Designing a minibinder against a bacterial tetratricopeptide repeat protein

Target sequence: MRDDRLIEVVELLARGAWQEAHGIVQQDKSPEAAWLHGIVHTLEGDIENARHWYREANRTFPGAEAVQGEIATAREVLMAKDRHVE

Starting binder: SEEEEELSEEELREENEALIFEANDEIADLIWEYAKANGVSQEIIQEFRKRLRELAREAVENADSADDVEQFKRDAQELFEEFVEAAEAAR

Predicted complex (target, then binder):
Amino acid sequence: MRDDRLIEVVELLARGAWQEAHGIVQQDKSPEAAWLHGIVHTLEGDIENARHWYREANRTFPGAEAVQGEIATAREVLMAKDRHVE
Amino acid sequence: SEEEEELSEEELREENEALIFEANDEIADLIWEYAKANGVSQEIIQEFRKRLRELAREAVENADSADDVEQFKRDAQELFEEFVEAAEAAR
Repeated sequence: MRDDRLIEVVELLARGAWQEAHGIVQQDKSPEAAWLHGIVHTLEGDIENARHWYREANRTFPGAEAVQGEIATAREVLMAKDRHVE
Repeated sequence: SEEEEELSEEELREENEALIFEANDEIADLIWEYAKANGVSQEIIQEFRKRLRELAREAVENADSADDVEQFKRDAQELFEEFVEAAEAAR
């Protein structure tokens, strides 16, 4: 069920609903949730908090202007993990 | 054993930063939850979220001890109380 919630987070982020997304990622300590948490704070404009969460995710913070690309990448990554291809 | 005692200055700073951002995020959620429940305008939410970010940034730069982290928590709680007062005044 946590994976379903992270897909919901990505959909919220794509719509700009970072405040709702924040409540979901805060409950999840996975590296994927940490990455999305960094994106939440990037959309908020809280850059130092965003850098912290990117560090927790073991990812390089790409700068605030990259946020839409990060959302698109996260959607692709999480949707690919949700689909099993044998 | 010496390797077990060698936390770098950077590692200690990162630990204090993590505690400050954790407390920041708790207050941010309280602001959002209160705002949703009480119909608080985005203008007021953004004003207080900006002030919280500024408090957290200053605290992260200055945090050298648990006392510094606790001071931030008190300041953030006071800011939340100011937010509630501003939200009630705008009703």

All structures and binding changes described here were predicted by computation, and none was checked by measurement.

1. The first swap was D25G. Binder Asp25, in helix 1, lay against target His22 and hydrogen-bonded to His37, His41, Asn49 and Trp53. By the model's reckoning, the mutant was a far stronger binder, and it became the incumbent. Gly25 only grazed target His22 and Gln26, while binder Glu22 gained a backbone hydrogen bond to Gln26. Burying a carboxylate probably cost more than its hydrogen bonds repaid, and glycine may have let the helix settle closer.

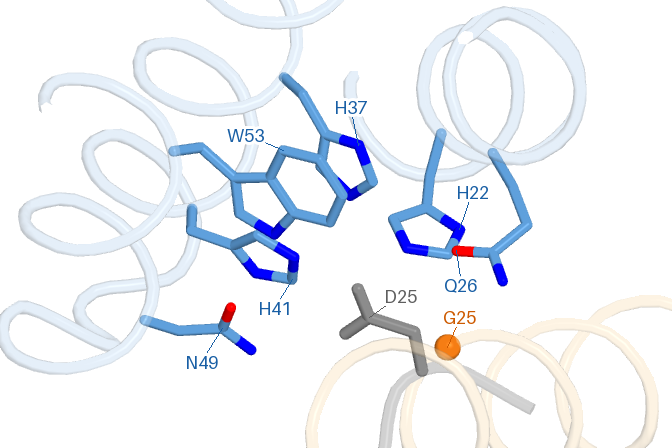
D25G among target His22, Gln26, His37, His41, Asn49 and Trp53, with the old side chain gray, the new one orange and target residues blue. Throughout, dashed lines are the polar contacts of just the one model drawn; the text goes by what most predictions agree on, which may be fewer bonds.

2. F21Y added a hydroxyl to binder Phe21, which rested on target Asn49 and His52. The swap sharply reduced predicted binding. No reliable docking emerged, so the contacts could not explain why so small an addition mattered.

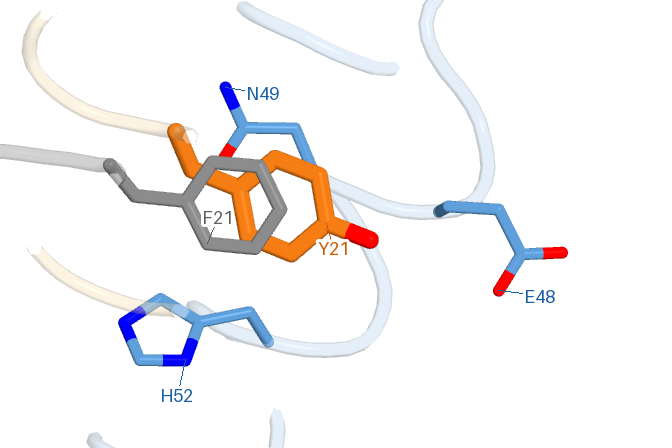
F21Y beside target Glu48, Asn49 and His52.

3. L79I changed a leucine in binder helix 3 that made no lasting target contact. Once introduced, it had essentially no effect on computed binding, and the incumbent stayed. Isoleucine, a similar hydrophobic residue, also remained clear of the target.

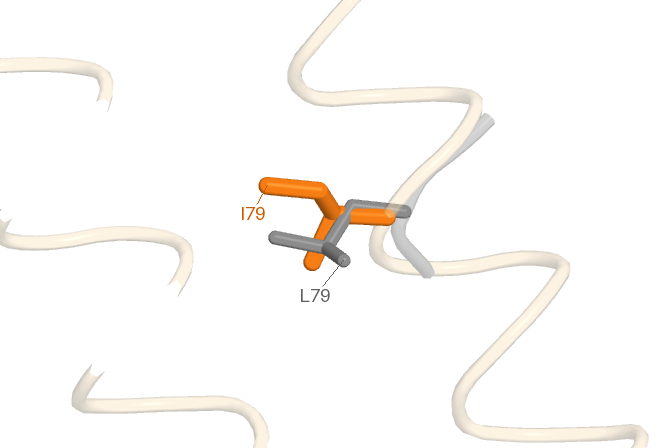
L79I, with no target residue near enough to draw.

4. This mutant combined E22I, W32H and R53T. Besides its backbone bond, binder Glu22 formed a salt bridge with target Lys29. Binder Trp32 lay on target Gln19 and Glu20, hydrogen-bonding to the latter, and binder Arg53 paired with target Glu44 and leaned on Asp46. The predicted outcome was a large loss of affinity. The binder could not be placed with confidence, perhaps because two salt bridges and a broad ring went at once.

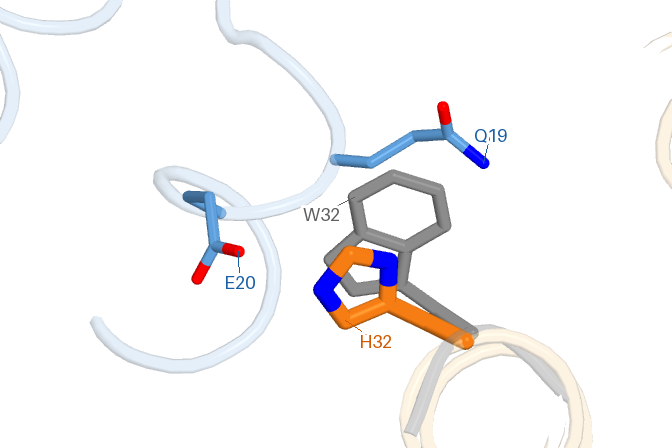
W32H near target Gln19 and Glu20, overlaid on the earlier pose.

5. K36H replaced binder Lys36, which lay against target Glu20 and formed a salt bridge with it. The modelled interface bound far worse, with no convincing arrangement. Histidine, shorter and mostly neutral, presumably could not supply the reach and charge that suited the glutamate.

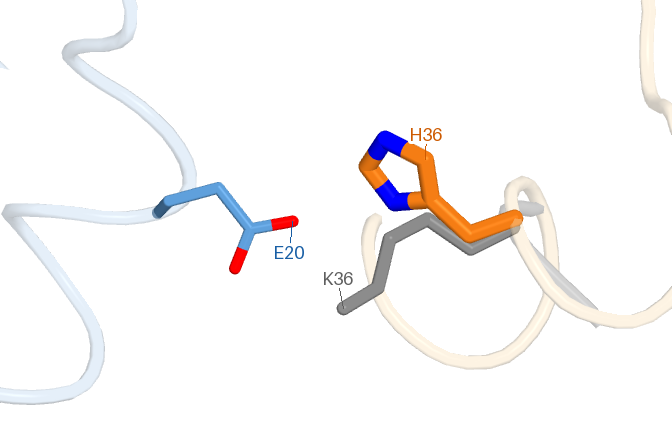
K36H near target Glu20, overlaid on the earlier pose.

6. A18S, F21Y and R57H came together. Binder Ala18 brushed target His52, Phe21 rested on target Asn49 and His52, and Arg57, in helix 2, had no steady partner. The model judged this mutant a stronger binder, and all three swaps were carried forward. Ser18 grazed target His52 and Glu56, Tyr21 kept the ring's contacts, and His57 hydrogen-bonded to target Asp46 and lay against Glu48. Since F21Y alone had fared badly, its partners probably compensated. His57 was the likelier contributor, though it was never isolated.

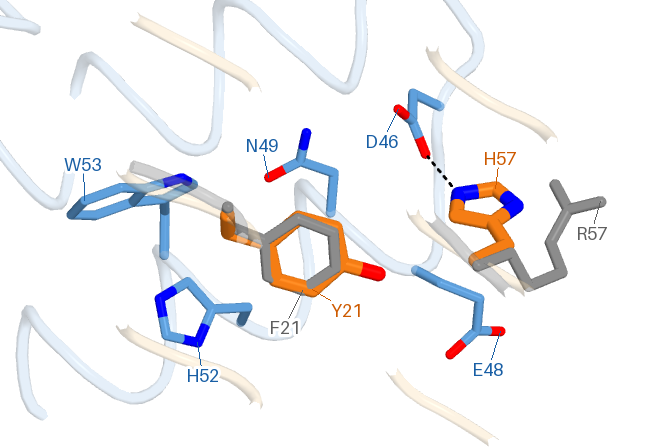
F21Y and R57H with target Asp46, Glu48, Asn49, His52 and Trp53.

7. Next were Y21F, G25Y and I45L. Binder Tyr21 sat on target Asn49 and His52, Gly25 skimmed target His22 and Gln26, and Ile45 just reached target Gln19. Together the swaps greatly reduced predicted binding, leaving no trustworthy pose. Phenylalanine had been tolerated at 21 and leucine was a mild change, so suspicion fell on a bulky tyrosine where glycine had served well.

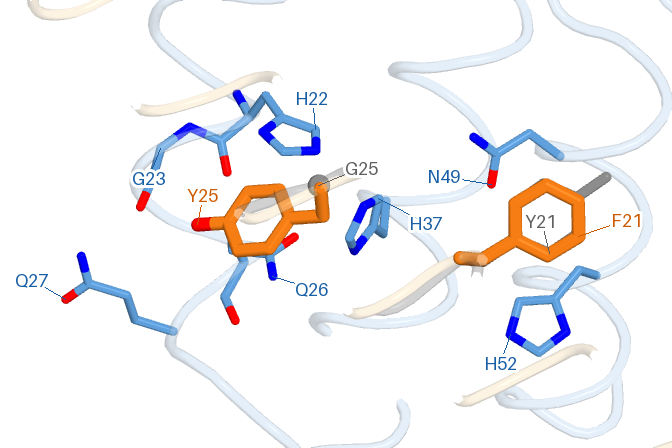
Y21F and G25Y near target His22, Gln26, Asn49 and His52, overlaid on the earlier pose.

8. This mutant carried D29N, I45A, R49K and R53M. Binder Asp29 hydrogen-bonded to target His22, and Ile45 brushed target Gln19. Binder Arg49 and Arg53 both formed salt bridges with target Glu44, and rested on target Trp18 and Asp46 respectively. In this binder, the set severely impaired computed binding. No dependable complex emerged. Losing both arginines beside an acidic patch was a plausible cause, but no swap could be singled out.

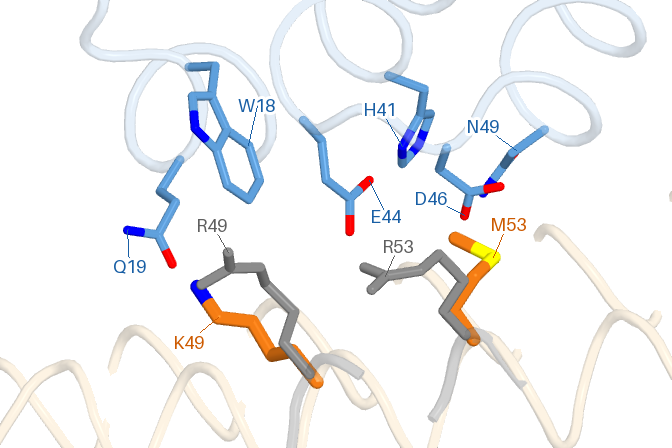
R49K and R53M near target Trp18, Glu44 and Asp46, overlaid on the earlier pose.

9. E26P altered binder Glu26, which made only glancing contact with target Gln26. The prediction was a steep fall in affinity. Pro26 kept that light contact, but the binder shifted on the target. Proline lacks a backbone amide hydrogen and probably distorted helix 1 in the middle of its binding face.

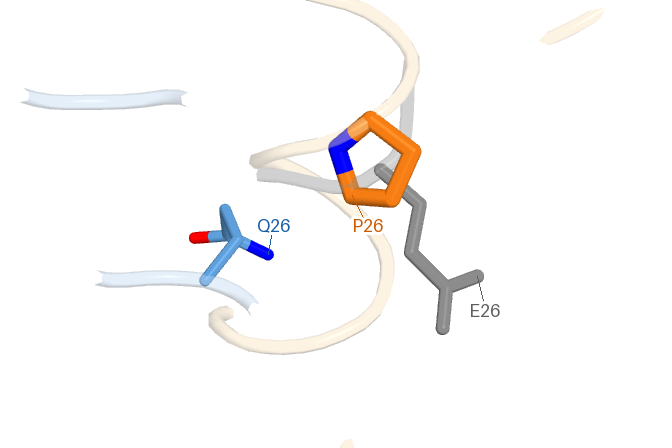
E26P beside target Gln26.

10. S18Q, E22Q, E26T and Q42H were tried together. Binder Glu22 held target Gln26 and Lys29, while the others made light contacts: Ser18 with target His52 and Glu56, Glu26 with target Gln26, and Gln42 with target Gln19. The interface was predicted to bind much worse, and its geometry was uncertain. A lost salt bridge, crowding at 18 or threonine's poor helix propensity might each have contributed.

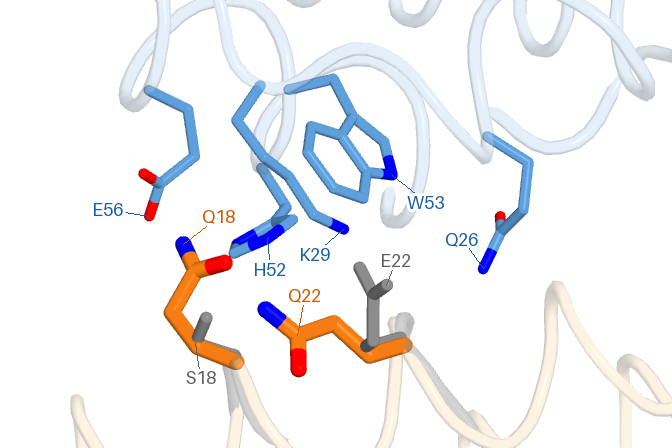
E22Q and S18Q near target Gln26, Lys29, His52 and Glu56, overlaid on the earlier pose.

11. This mutant combined L7M, N24D, E33Q and R91Q. Binder Asn24 grazed target Asn49, and the other three had no persistent target contact. By the model's estimate it was a stronger binder, and all four swaps entered the incumbent. Asp24 hydrogen-bonded to target Asn49, despite lying near the like-charged Asp46. Binder Arg49 left target Trp18 and gained a salt bridge with Asp46. These polar contacts may have outweighed the repulsion, though no single swap could be credited.

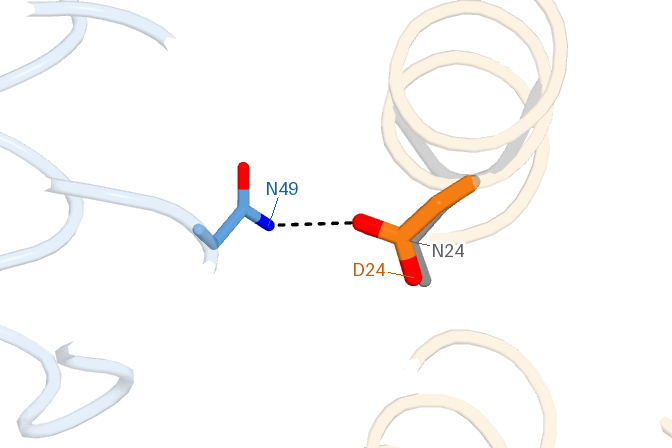
N24D beside target Asn49.

12. W32V removed the binder tryptophan that covered target Gln19 and Glu20 and hydrogen-bonded to Glu20. The swap reduced modelled binding. Val32 made no steady contact, and binder Lys36 also lost its hold on Glu20, suggesting that the ring had supported the neighbouring salt bridge.

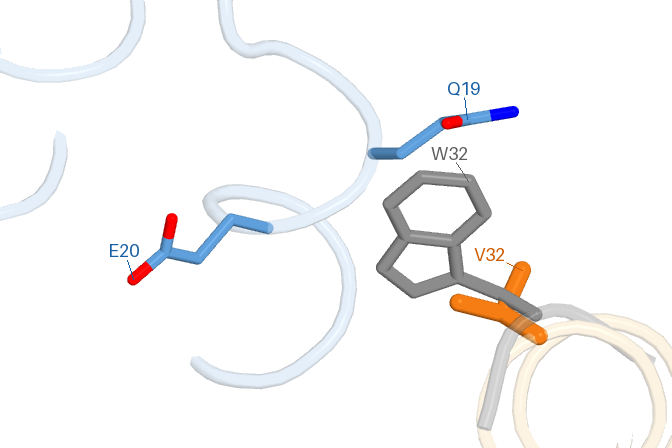
W32V with target Gln19 and Glu20.

13. W32N put a polar side chain in place of the same ring over target Gln19 and Glu20. When introduced, it impaired predicted binding. Asn32 scarcely reached Gln19, and the salt bridges from binder Lys36 to target Glu20 and binder Arg49 to target Asp46 disappeared. New contacts, from binder Ser18 to target Glu56 and binder Asp29 to target Gln26, did not compensate. Polarity apparently could not replace the indole's size.

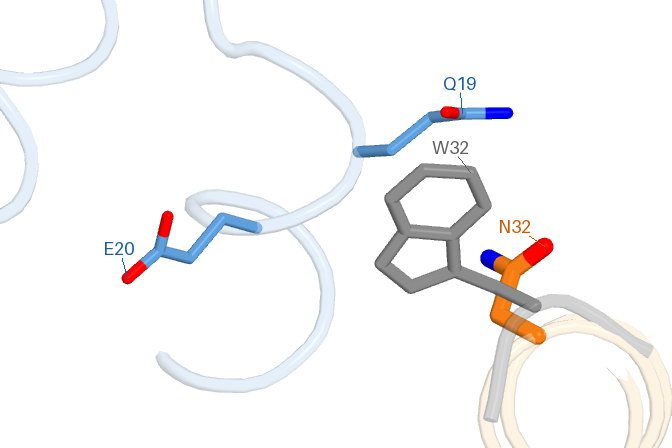
W32N with target Gln19 and Glu20.

14. S18L, D24Q, D29N and W32S all fell in helix 1. Binder Ser18 skimmed target His52 and Glu56, Asp24 bonded to target Asn49, Asp29 bonded to target His22, and Trp32 covered target Gln19 and Glu20. The computed outcome was a large loss of affinity, with no credible docking. Removing the tryptophan probably explained part of it, and the other swaps may have deepened the loss.

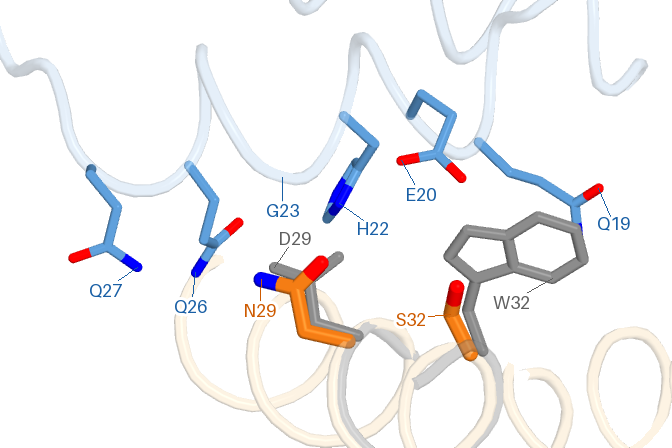
D29N and W32S near target Gln19, Glu20, His22 and Gln26, overlaid on the earlier pose.

15. E17S, E22R and R49Y each replaced a binder residue in a salt bridge: Glu17 with target Arg55, Glu22 with target Lys29, and Arg49 with target Glu44 and Asp46. The modelled interface bound about as well as before, so the incumbent stood. Arg22 kept the backbone bond to target Gln26 and lay on Trp53, Tyr49 settled against target Trp18 and Gln19, and Ser17 brushed target His52. Binder Glu14 took over target Arg55, and Ser18 bonded to target Glu56. The new contacts seemed to offset those lost.

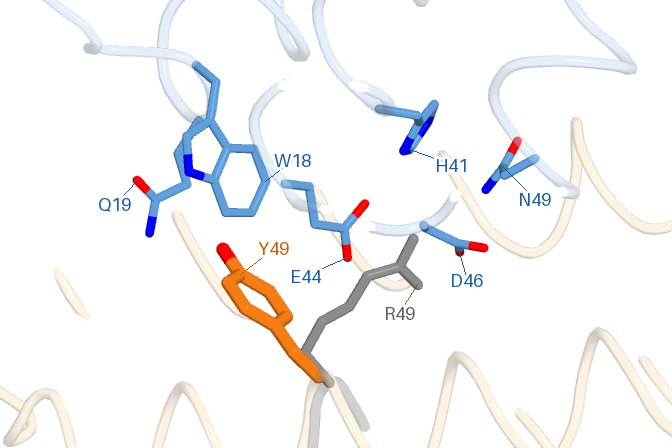
R49Y among target Trp18, Gln19, Glu44 and Asp46.

16. Y21L exchanged the binder ring on target Asn49 and His52 for a branched side chain. The model rated the mutant a far weaker binder. Leu21 retained only His52, and the binder moved, suggesting that a flat ring was needed to span both residues.

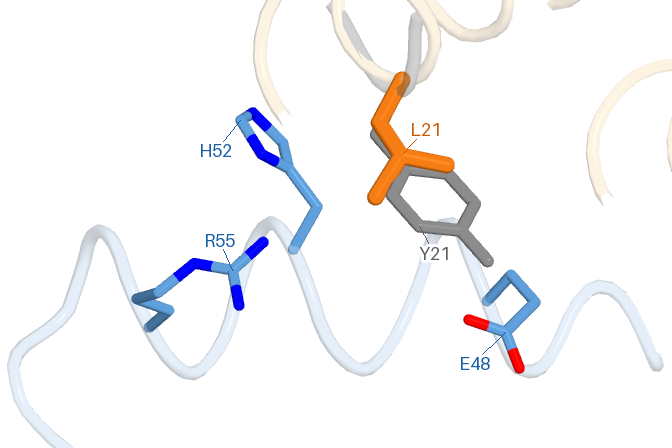
Y21L near target Glu48, His52 and Arg55, with the old binder overlaid on the new pose.

The best design was mutant 11, carrying L7M, A18S, F21Y, N24D, D25G, E33Q, R57H and R91Q. It had a confidently modelled interface and was predicted to bind far better than the start.

Final binder: SEEEEEMSEEELREENESLIYEADGEIADLIWQYAKANGVSQEIIQEFRKRLRELAHEAVENADSADDVEQFKRDAQELFEEFVEAAEAAQ

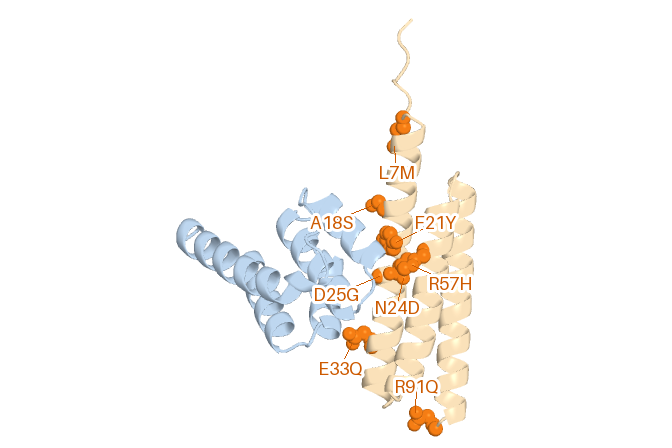
The final complex, with the target pale blue, the binder pale orange and side chains that differ from the start as orange spheres.

Against this target, the predictions favor a binder whose helix 1 has glycine at 25, facing target His22 and Gln26, and an aromatic ring at 21 over target Asn49 and His52, with tyrosine or phenylalanine depending on the other swaps. They also favor binder Trp32 and a long, positive Lys36 working together at target Glu20.

With less direct evidence, they favor binder Asp24 and Asp29 bonding to target Asn49 and His22, and Arg49, Arg53 and His57 along the target's acidic Glu44, Asp46 and Glu48. The salt bridges from binder positions 17, 22 and 49 appeared replaceable when other contacts formed. The things to avoid were charge or probably bulk at binder position 25, leucine at 21, small residues at 32, histidine at 36 and proline within the binding helix.